# Substitutions in an antibody Fv against the S4 domain of pseudouridine synthase D

The target is the S4 RNA-binding domain of Escherichia coli ribosomal large subunit pseudouridine synthase D.

Target sequence: QRLDQALAEMFPDYSRSRIKEWILDQRVLVNGKVCDKPKEKVLGGEQVAINAEIEEEARFEPQDIPLDIVYEDE

Starting Fv, each chain numbered sequentially: VH: EVQLVESGGGLVQPGRSLRLSCTASGFIFTNYYMSWVRQAPGKGLEWVAEIRLKSENYHTEYAESVKGRFTISRDDSKSIVYLQMNSLRTEDTALYYCTRVMRLIVAGNTGFTYTIDVWGKGTTVTVSS VL: DIQMTQSPSSVSASVGDRVTITCRASQSISSKLNWYQQKPGKAPKLLIYAASNLQSGVPSRFSGSGSGTDFTLTISSLQPEDFASYFCQQGNTPPLTFGGGTKVEME

Predicted starting complex, target first:
């Protein structure tokens, strides 16, 4: 399975474009190692973490203009 | 390869100042918080200070034991972290580690975890009369 | 500040033993706890982040568990290279305080 597809399943609150951006910006770690290729194959069961900027904490909604998940959690 | 190399330690008298430097390489420096952790001889680890990203106005945090005396800063163009240490005391004697910090989103968890994933080898500061 | 109480301060153990180290936070930190290993004369290294996630290259005999205030690091079968000091650290809110450490030494 592709890394970008796996991340979309693991982090459904974030858009596909945001996930791709994180991968390309070298913010995604697979088993503790940076992986920067969205098409990279993953087997399943890997531990995934994202090193996020503060503005990245938003609950994803195809944008929530005023009604979304609020960004006050930080 | 990811590296953090500290420098600037030494022997100084109480009340004096030192500036530590940490040169980072092998990663996108501007993506990471940076911090200092110290370890007194034969003792545990003590978090000292952190500095956040340019997008967060380089916000800083300090341990109470050093607040008002130490200043952390970063030069993103040179990938260097500094620790300015003023009014040094004997209890500041320690090995000082430069550390790289992530603000992690972890699948299955809510919120963020601040995690040190890379440590330098440290630079020794000895404060003695 | 969040206080981290780590126990025991030391443990004598033999190769093959199961070793359990505990860490307690003075207030809830969810699962936002990290574990580090430090061998003599070396810098610490990350073992486990966010309570239960193994860092790359860490052997599967290490495991972490817990949430809220009580956390455990377990070494299921101690190996010679595991004699070291272990530190927990809360990753919830600065200052990112450490536990006092646990020295695992050969009996």

All structures and binding outcomes here are computed predictions, not measurements.

## Step 1: heavy p.Asn31Asp and p.Phe112Arg, light p.Leu54Tyr

Q: Heavy Asn31 hydrogen-bonds to target Asp25, Arg27 and Asn51, heavy Phe112 grazes target Ala52, and light Leu54's backbone bonds to target Gln47. What do aspartate, arginine and tyrosine do here?

A: They are predicted to impair binding, so the start remains the working design. No reliable pose emerges to explain why.

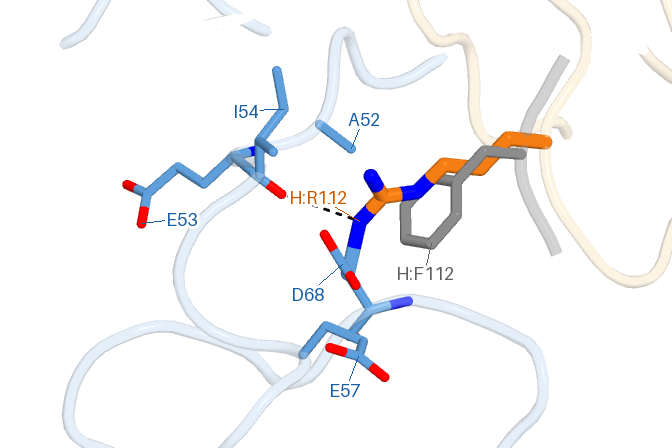
Heavy p.Phe112Arg, old side chain gray and new orange, with target residues including Ala52, Ile54 and Glu57 in blue. Each close-up shows one of several predicted models, with close polar atoms joined by dashes; the text counts only contacts that most of the models share.

## Step 2: light p.Ser56Thr

Q: Light Ser56 hydrogen-bonds to target Asn31's backbone and touches target Gly32. Does an added methyl group matter?

A: The variant is predicted to bind more tightly and becomes the working design. The pose shifts, and threonine rests against target Asn31 without those bonds. These contacts do not clearly explain the gain.

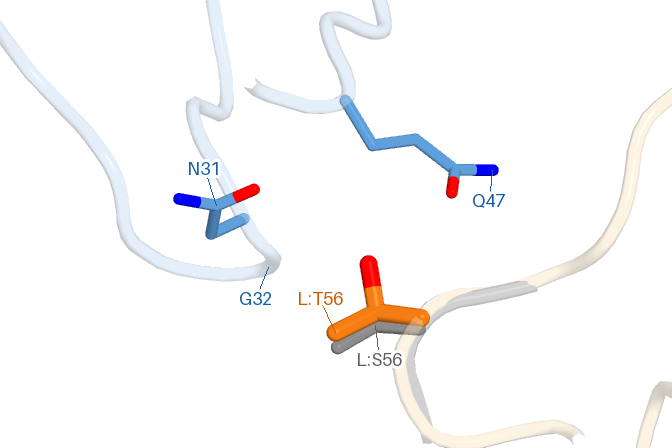
Light p.Ser56Thr with target Asn31, Gly32 and Gln47, the old binder overlaid on the new pose.

## Step 3: heavy p.Thr110Ala

Q: Heavy Thr110 has no stable target contact. What happens on trimming it to alanine?

A: Predicted binding hardly changes, and threonine stays. Alanine also finds no partner, suggesting this side chain contributes little.

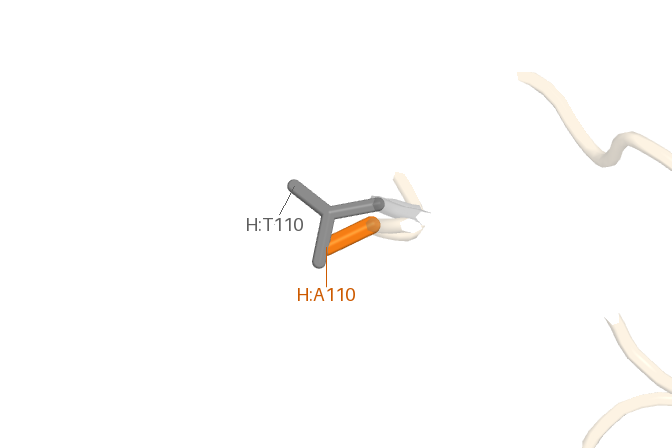
Heavy p.Thr110Ala, with no target residue near enough to draw.

## Step 4: light p.Tyr49Ser

Q: Light Tyr49, in the framework, hydrogen-bonds to target Gln47. How does the smaller serine compare?

A: It is predicted to bind about as well and is not kept. Serine loses the contact, so the bond may be dispensable or offset elsewhere.

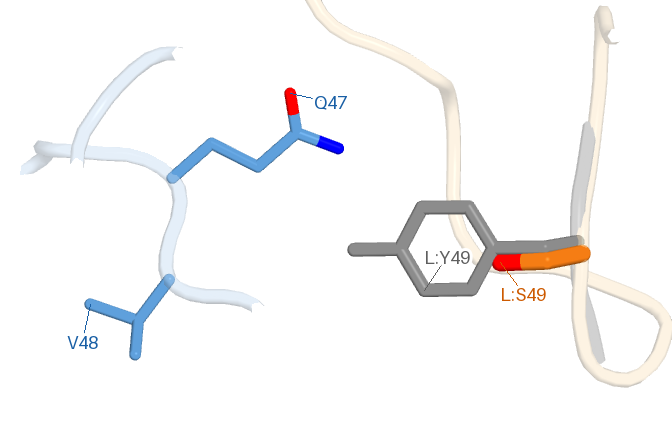
Light p.Tyr49Ser with target Gln47 and Val48.

## Step 5: heavy p.Tyr33Phe, p.Arg103Phe and p.Tyr114Phe

Q: Heavy Tyr33 grazes target Ile54, and heavy Tyr114 has no lasting contact. Heavy Arg103, in CDR-H3, hydrogen-bonds to target Asn51, Ala52 and Glu53 and touches Ile54. What if all three become phenylalanine?

A: The trio is predicted to improve binding and is carried forward. In a shifted pose, all three rings meet target Ile54. Heavy Phe103 keeps the backbone bonds to target Asn51 and Ala52 and also lies against Ala52, Glu53 and Glu57. A hydrophobic cluster plausibly explains the gain, though this step isolates no single substitution.

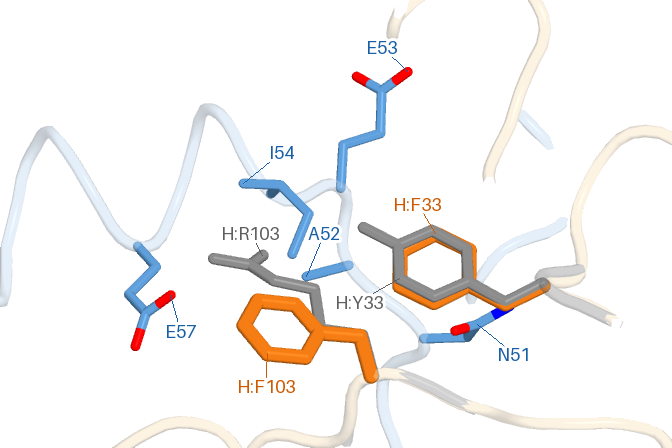
Heavy p.Arg103Phe and p.Tyr33Phe with target Asn51 through Ile54 and Glu57, the old binder overlaid on the new pose.

## Step 6: heavy p.Thr110Tyr

Q: Heavy Thr110 now brushes target Glu61. What does a large aromatic side chain do?

A: Predicted binding stays level, and threonine remains. Tyrosine bonds to target Gln63's backbone and touches target Asp64, but these contacts beyond the main site apparently add little.

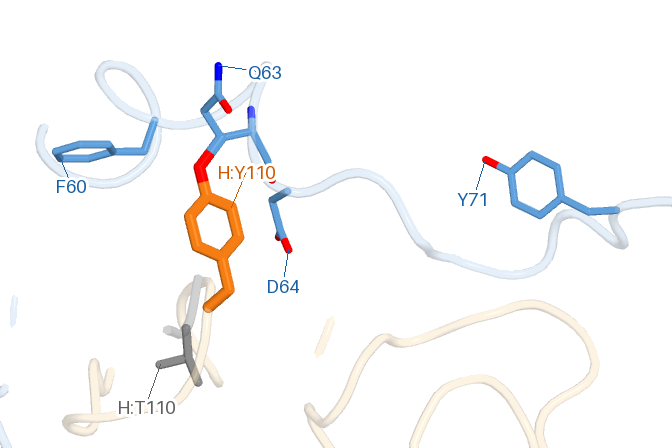
Heavy p.Thr110Tyr with target Phe60, Gln63, Asp64 and Tyr71.

## Step 7: heavy p.Thr110Val

Q: What if the same threonine, at the edge of target Glu61, becomes the similarly shaped but nonpolar valine?

A: No real change in binding is predicted, so valine is dropped. It contacts target Ile65, Pro66 and Leu67, with a backbone bond to the last. Added contacts need not mean added affinity.

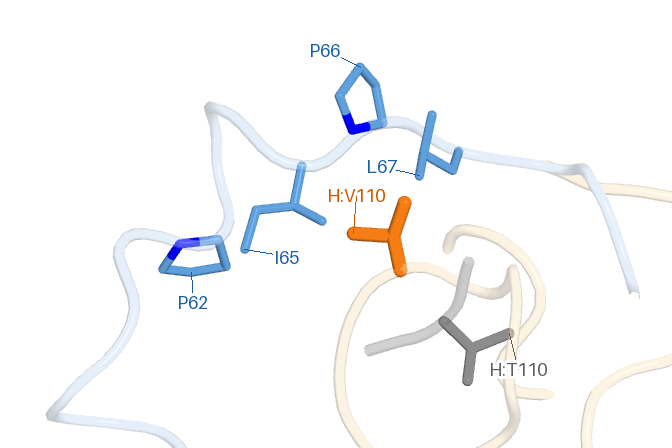
Heavy p.Thr110Val with target Pro62, Ile65, Pro66 and Leu67.

## Step 8: light p.Asn92Lys

Q: Light Asn92, in CDR-L3, lacks a consistent partner. Does a positive charge there matter to this acidic target?

A: Predicted binding is much the same, and asparagine stays. Lysine makes no stable contact either, probably leaving its charge unused.

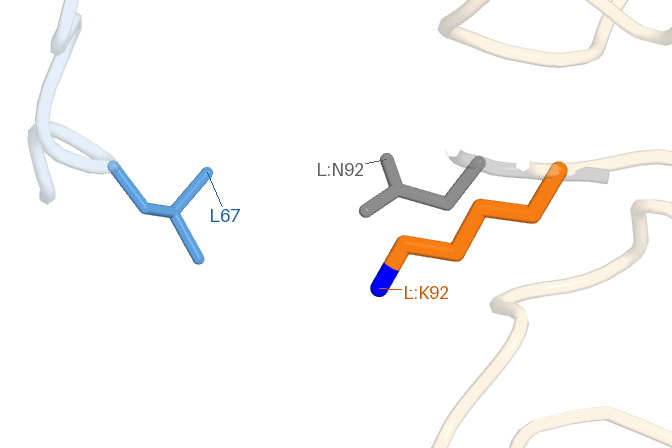
Light p.Asn92Lys with target Leu67.

## Step 9: heavy p.Ser55Asn

Q: Heavy Ser55, in CDR-H2, hydrogen-bonds to target Glu53. How does an amide compare with its hydroxyl?

A: The two are predicted to bind similarly, and serine is retained. Asparagine bonds to the same residue, so either polar group seems to serve.

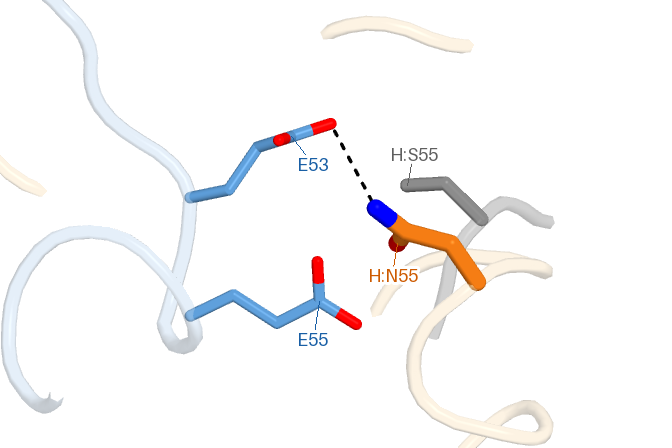
Heavy p.Ser55Asn with target Glu53 and Glu55.

## Step 10: heavy p.Phe33Ala, p.Thr110Pro and p.Phe112Arg

Q: Heavy Phe33 contacts target Ile54, heavy Thr110 skims target Glu61, and heavy Phe112 lies against target Ala52, Glu56 and Glu57. What follows from alanine, proline and arginine?

A: This variant is predicted to bind more weakly and is set aside. The pose moves, and alanine and proline hold no contact, while arginine forms salt bridges with target Glu57 and Glu61. These may not repay the lost aromatic packing, and proline may also constrain the loop.

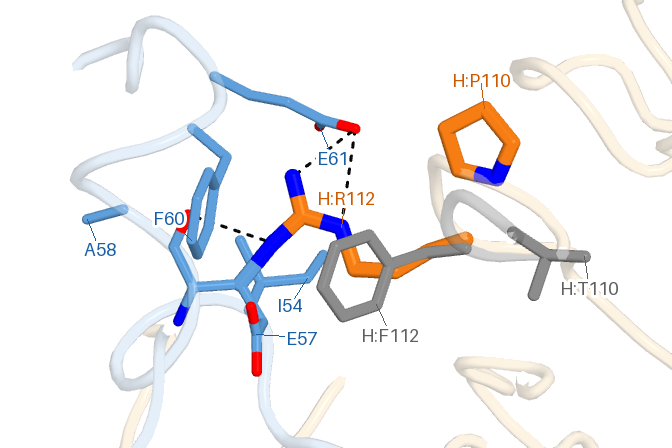
Heavy p.Phe112Arg and p.Thr110Pro with target Ile54, Glu57, Phe60 and Glu61.

## Step 11: heavy p.Phe103Arg and p.Thr110Pro, light p.Thr56Ser

Q: Heavy Phe103 covers target Ala52 through Ile54 and Glu57, heavy Thr110 grazes target Glu61, and light Thr56 now bonds to target Gln47. How do arginine, proline and serine fare?

A: Together they are predicted to impair binding, and the working design stands. In an altered pose, arginine keeps its backbone bonds but packs only against target Ile54, which heavy Phe33 and Arg52 release. Proline brushes target Pro62, and serine meets target Asn31 through Lys33. The loosened cluster is a plausible cause.

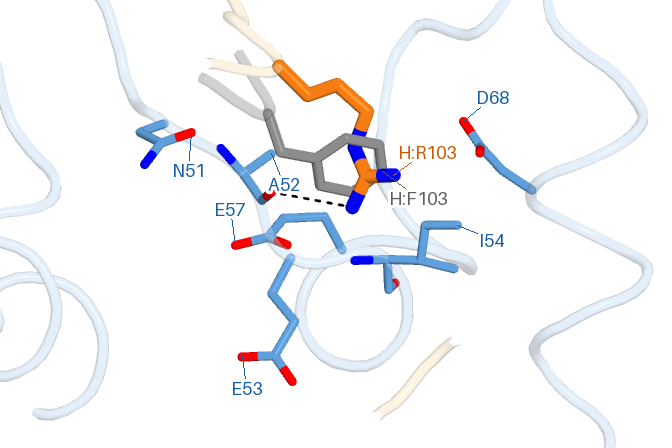
Heavy p.Phe103Arg with target Asn51 through Ile54, Glu57 and Asp68.

## Step 12: heavy p.Phe112His, light p.Leu54Tyr and p.Gln55His

Q: Heavy Phe112 rests on target Ala52, Glu56 and Glu57. Light Leu54's backbone bonds to target Gln47, which light Gln55 just reaches. What do histidine, tyrosine and histidine bring?

A: The design is predicted to bind more weakly and is discarded. The pose changes, taking heavy His112 to target Ile65 and Pro66. Light Tyr54 keeps the backbone bond, while light His55 has no partner. Lost packing at the main site may be responsible.

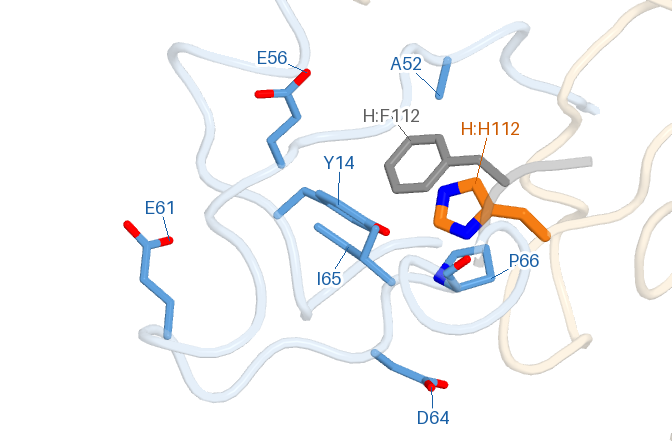
Heavy p.Phe112His with target Ala52, Glu56, Ile65 and Pro66.

## Step 13: heavy p.Ile28Thr

Q: Heavy Ile28, in CDR-H1, leans on target Gln26. What does the smaller, polar threonine do?

A: It is predicted to improve binding and joins the working design. Threonine hydrogen-bonds to target Gln26, whose amide probably suits a hydroxyl better than a hydrocarbon. Light Thr56 also gains contacts with target Asn31 and Gly32.

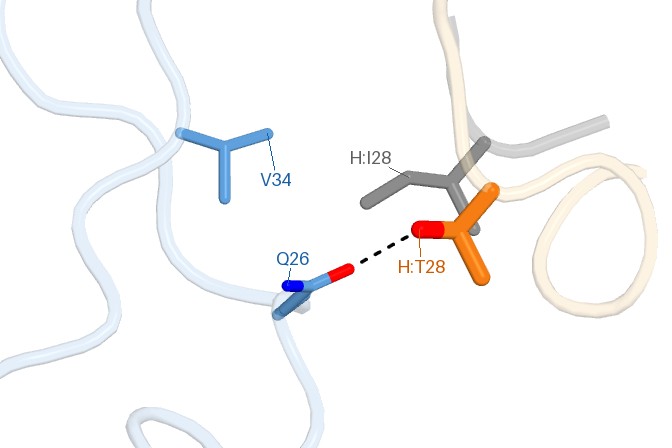
Heavy p.Ile28Thr with target Gln26 and Val34.

## Step 14: light p.Leu54His

Q: Light Leu54 bonds through its backbone to target Gln47. Does histidine alter anything?

A: Predicted binding is essentially unchanged, so leucine stays. The bond persists, presumably because it needs no particular side chain.

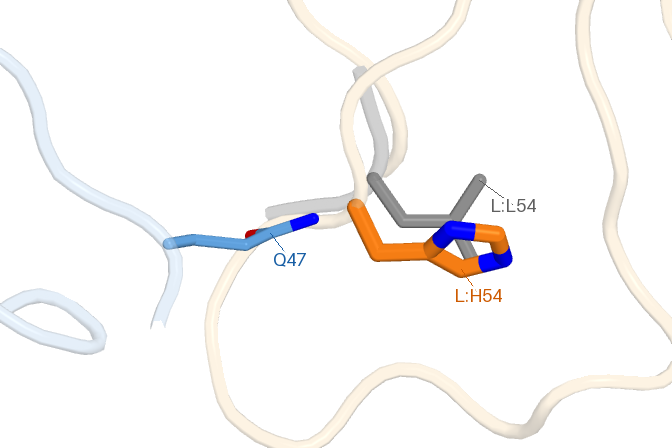
Light p.Leu54His with target Gln47.

## Step 15: heavy p.Leu53Ile, p.Phe103Arg and p.Ala107Gly

Q: Heavy Leu53 skims target Arg27 and Glu53, heavy Phe103 spans target Ala52 through Ile54 and Glu57, and heavy Ala107 touches target Met10. What about isoleucine, arginine and glycine?

A: The combination is predicted to bind far more weakly and is rejected. Isoleucine contacts target Glu53, and glycine only grazes target Phe11 and Val48. Arginine packs against target Ile54 alone, and heavy Phe33 and Arg52 again let go of it. The echo of step 11 suggests the missing ring matters, though glycine could also loosen the loop.

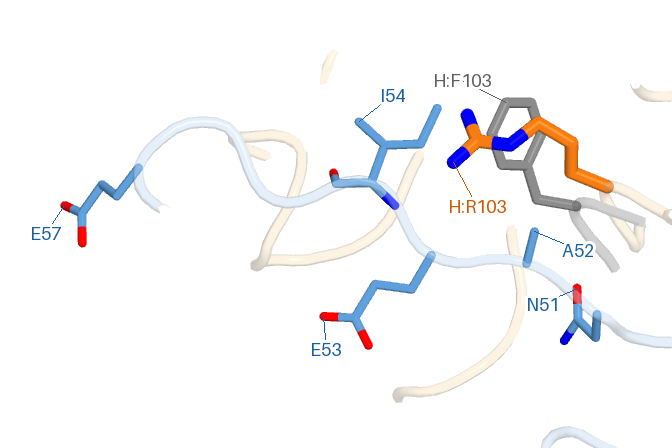
Heavy p.Phe103Arg with target Asn51 through Ile54 and Glu57.

## Step 16: heavy p.Asn31Leu

Q: Heavy Asn31 bonds to target Asp25 by its side chain and target Asn51 by its backbone. How does nonpolar leucine fare?

A: Predicted binding holds steady, and asparagine remains. Leucine keeps the backbone bond and settles against target Gln26, perhaps offsetting the lost side-chain bond.

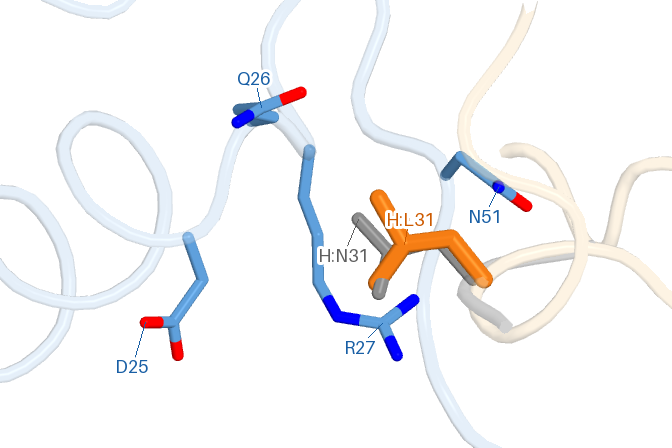
Heavy p.Asn31Leu with target Asp25, Gln26, Arg27 and Asn51.

## Step 17: heavy p.Phe103Lys

Q: Heavy Phe103 touches target Ala52 and Ile54 as well as the acidic Glu53 and Glu57. What happens with lysine?

A: This lone substitution is predicted to impair binding severely, so phenylalanine stays. Lysine retains the backbone bonds and forms a salt bridge with target Glu55, but target Ile54 loses its packing with heavy positions 33, 52 and 103. The ring appears to organize a cluster that charge pairing cannot replace.

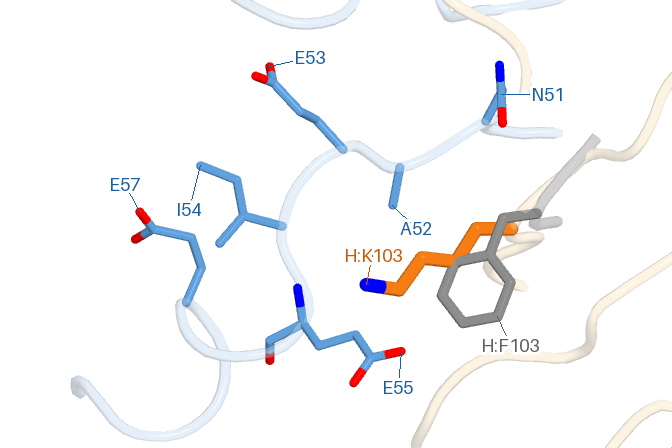
Heavy p.Phe103Lys with target Asn51 through Glu55 and Glu57.

## Step 18: heavy p.Thr28Gln, p.Tyr32Ser and p.Leu53Gln

Q: Heavy Thr28 bonds to target Gln26, heavy Tyr32 brushes target Val34 and Asn51, and heavy Leu53 skims target Arg27 and Glu53. What do glutamine, serine and glutamine do?

A: The variant is predicted to bind much more weakly and is not adopted. Heavy Gln28 still bonds to target Gln26 and heavy Gln53 grazes target Glu53, but serine has no contact, and heavy Asn31 loses its bonds to target Asp25 and Asn51. Heavy Tyr32 may brace CDR-H1, although it is not tested alone.

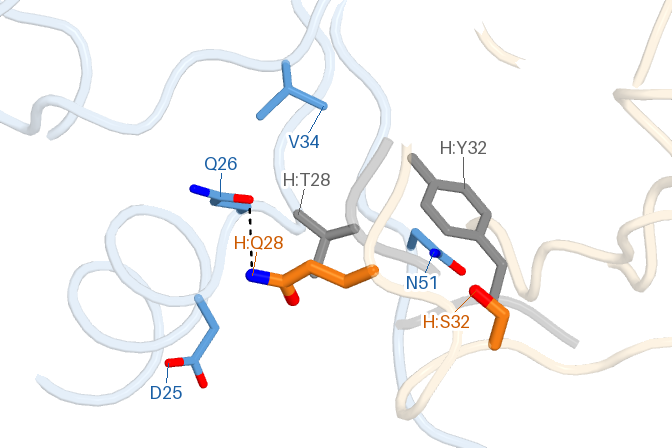
Heavy p.Thr28Gln and p.Tyr32Ser with target Asp25, Gln26, Val34 and Asn51.

## Step 19: light p.Thr56Ser

Q: Light Thr56 bonds to the backbones of target Asn31 and Gly32. What does returning to serine do now?

A: Little difference in binding is predicted, and threonine is kept. Serine still bonds to and touches target Asn31. The benefit in step 2 may therefore depend on the surrounding design.

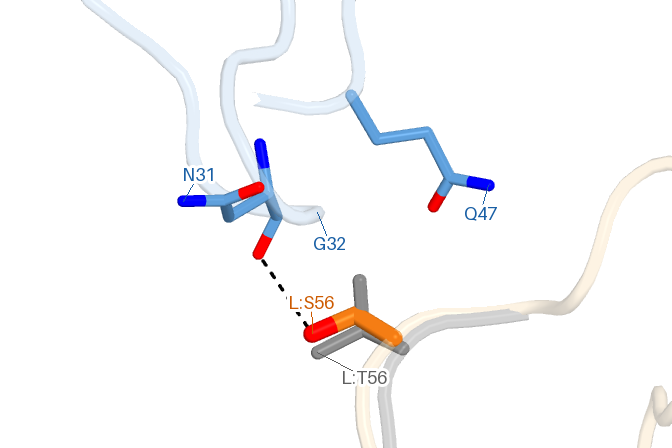
Light p.Thr56Ser with target Asn31, Gly32 and Gln47.

## The resulting design

The best design is that of step 13, carrying heavy p.Ile28Thr, p.Tyr33Phe, p.Arg103Phe and p.Tyr114Phe with light p.Ser56Thr. It is predicted to bind far more tightly than the start, with moderate confidence in the modelled interface.

Final sequence: VH: EVQLVESGGGLVQPGRSLRLSCTASGFTFTNYFMSWVRQAPGKGLEWVAEIRLKSENYHTEYAESVKGRFTISRDDSKSIVYLQMNSLRTEDTALYYCTRVMFLIVAGNTGFTFTIDVWGKGTTVTVSS VL: DIQMTQSPSSVSASVGDRVTITCRASQSISSKLNWYQQKPGKAPKLLIYAASNLQTGVPSRFSGSGSGTDFTLTISSLQPEDFASYFCQQGNTPPLTFGGGTKVEME

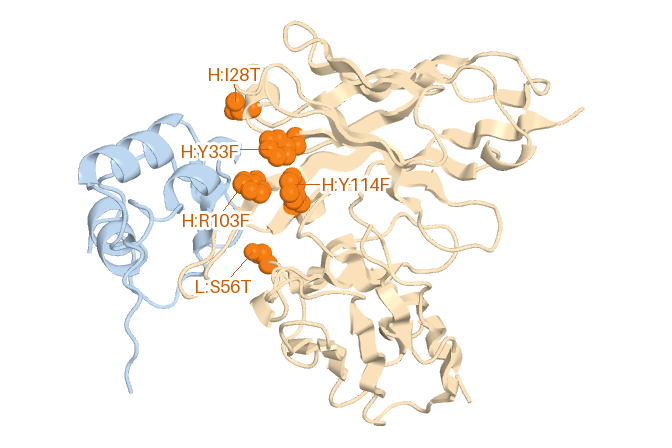
The whole final complex, target pale blue and binder pale orange, with side chains that differ from the start as orange spheres.

## What this target wants from a binder

The predictions favor hydrophobic packing around target Ile54, supplied by phenylalanines at heavy 33, 103 and 114, with heavy Phe112 on the neighboring target Ala52, Glu56, Glu57 and Phe60. The evidence is firmest for heavy Phe103, the only one changed alone. CDR-H3 also makes backbone bonds along target Ile50 through Ala52 and sets heavy Ile105 against target Phe11 and Trp22, though that isoleucine goes untested.

At the rim, the predictions favor a small hydrogen-bonding residue at heavy 28, facing target Gln26. They accept serine or asparagine at heavy 55 and, in the final setting, serine or threonine at light 56. Single substitutions at heavy 31 and 110 and light 49, 54 and 92 make little predicted difference.

They disfavor trading the ring at heavy 103, and probably 112, for a positive charge, even when a salt bridge forms. Shrinking heavy Tyr32, Phe33 or Ala107, or placing proline at heavy 110 or histidine at heavy 112, also calls for caution, although each appears only in combinations predicted to impair binding.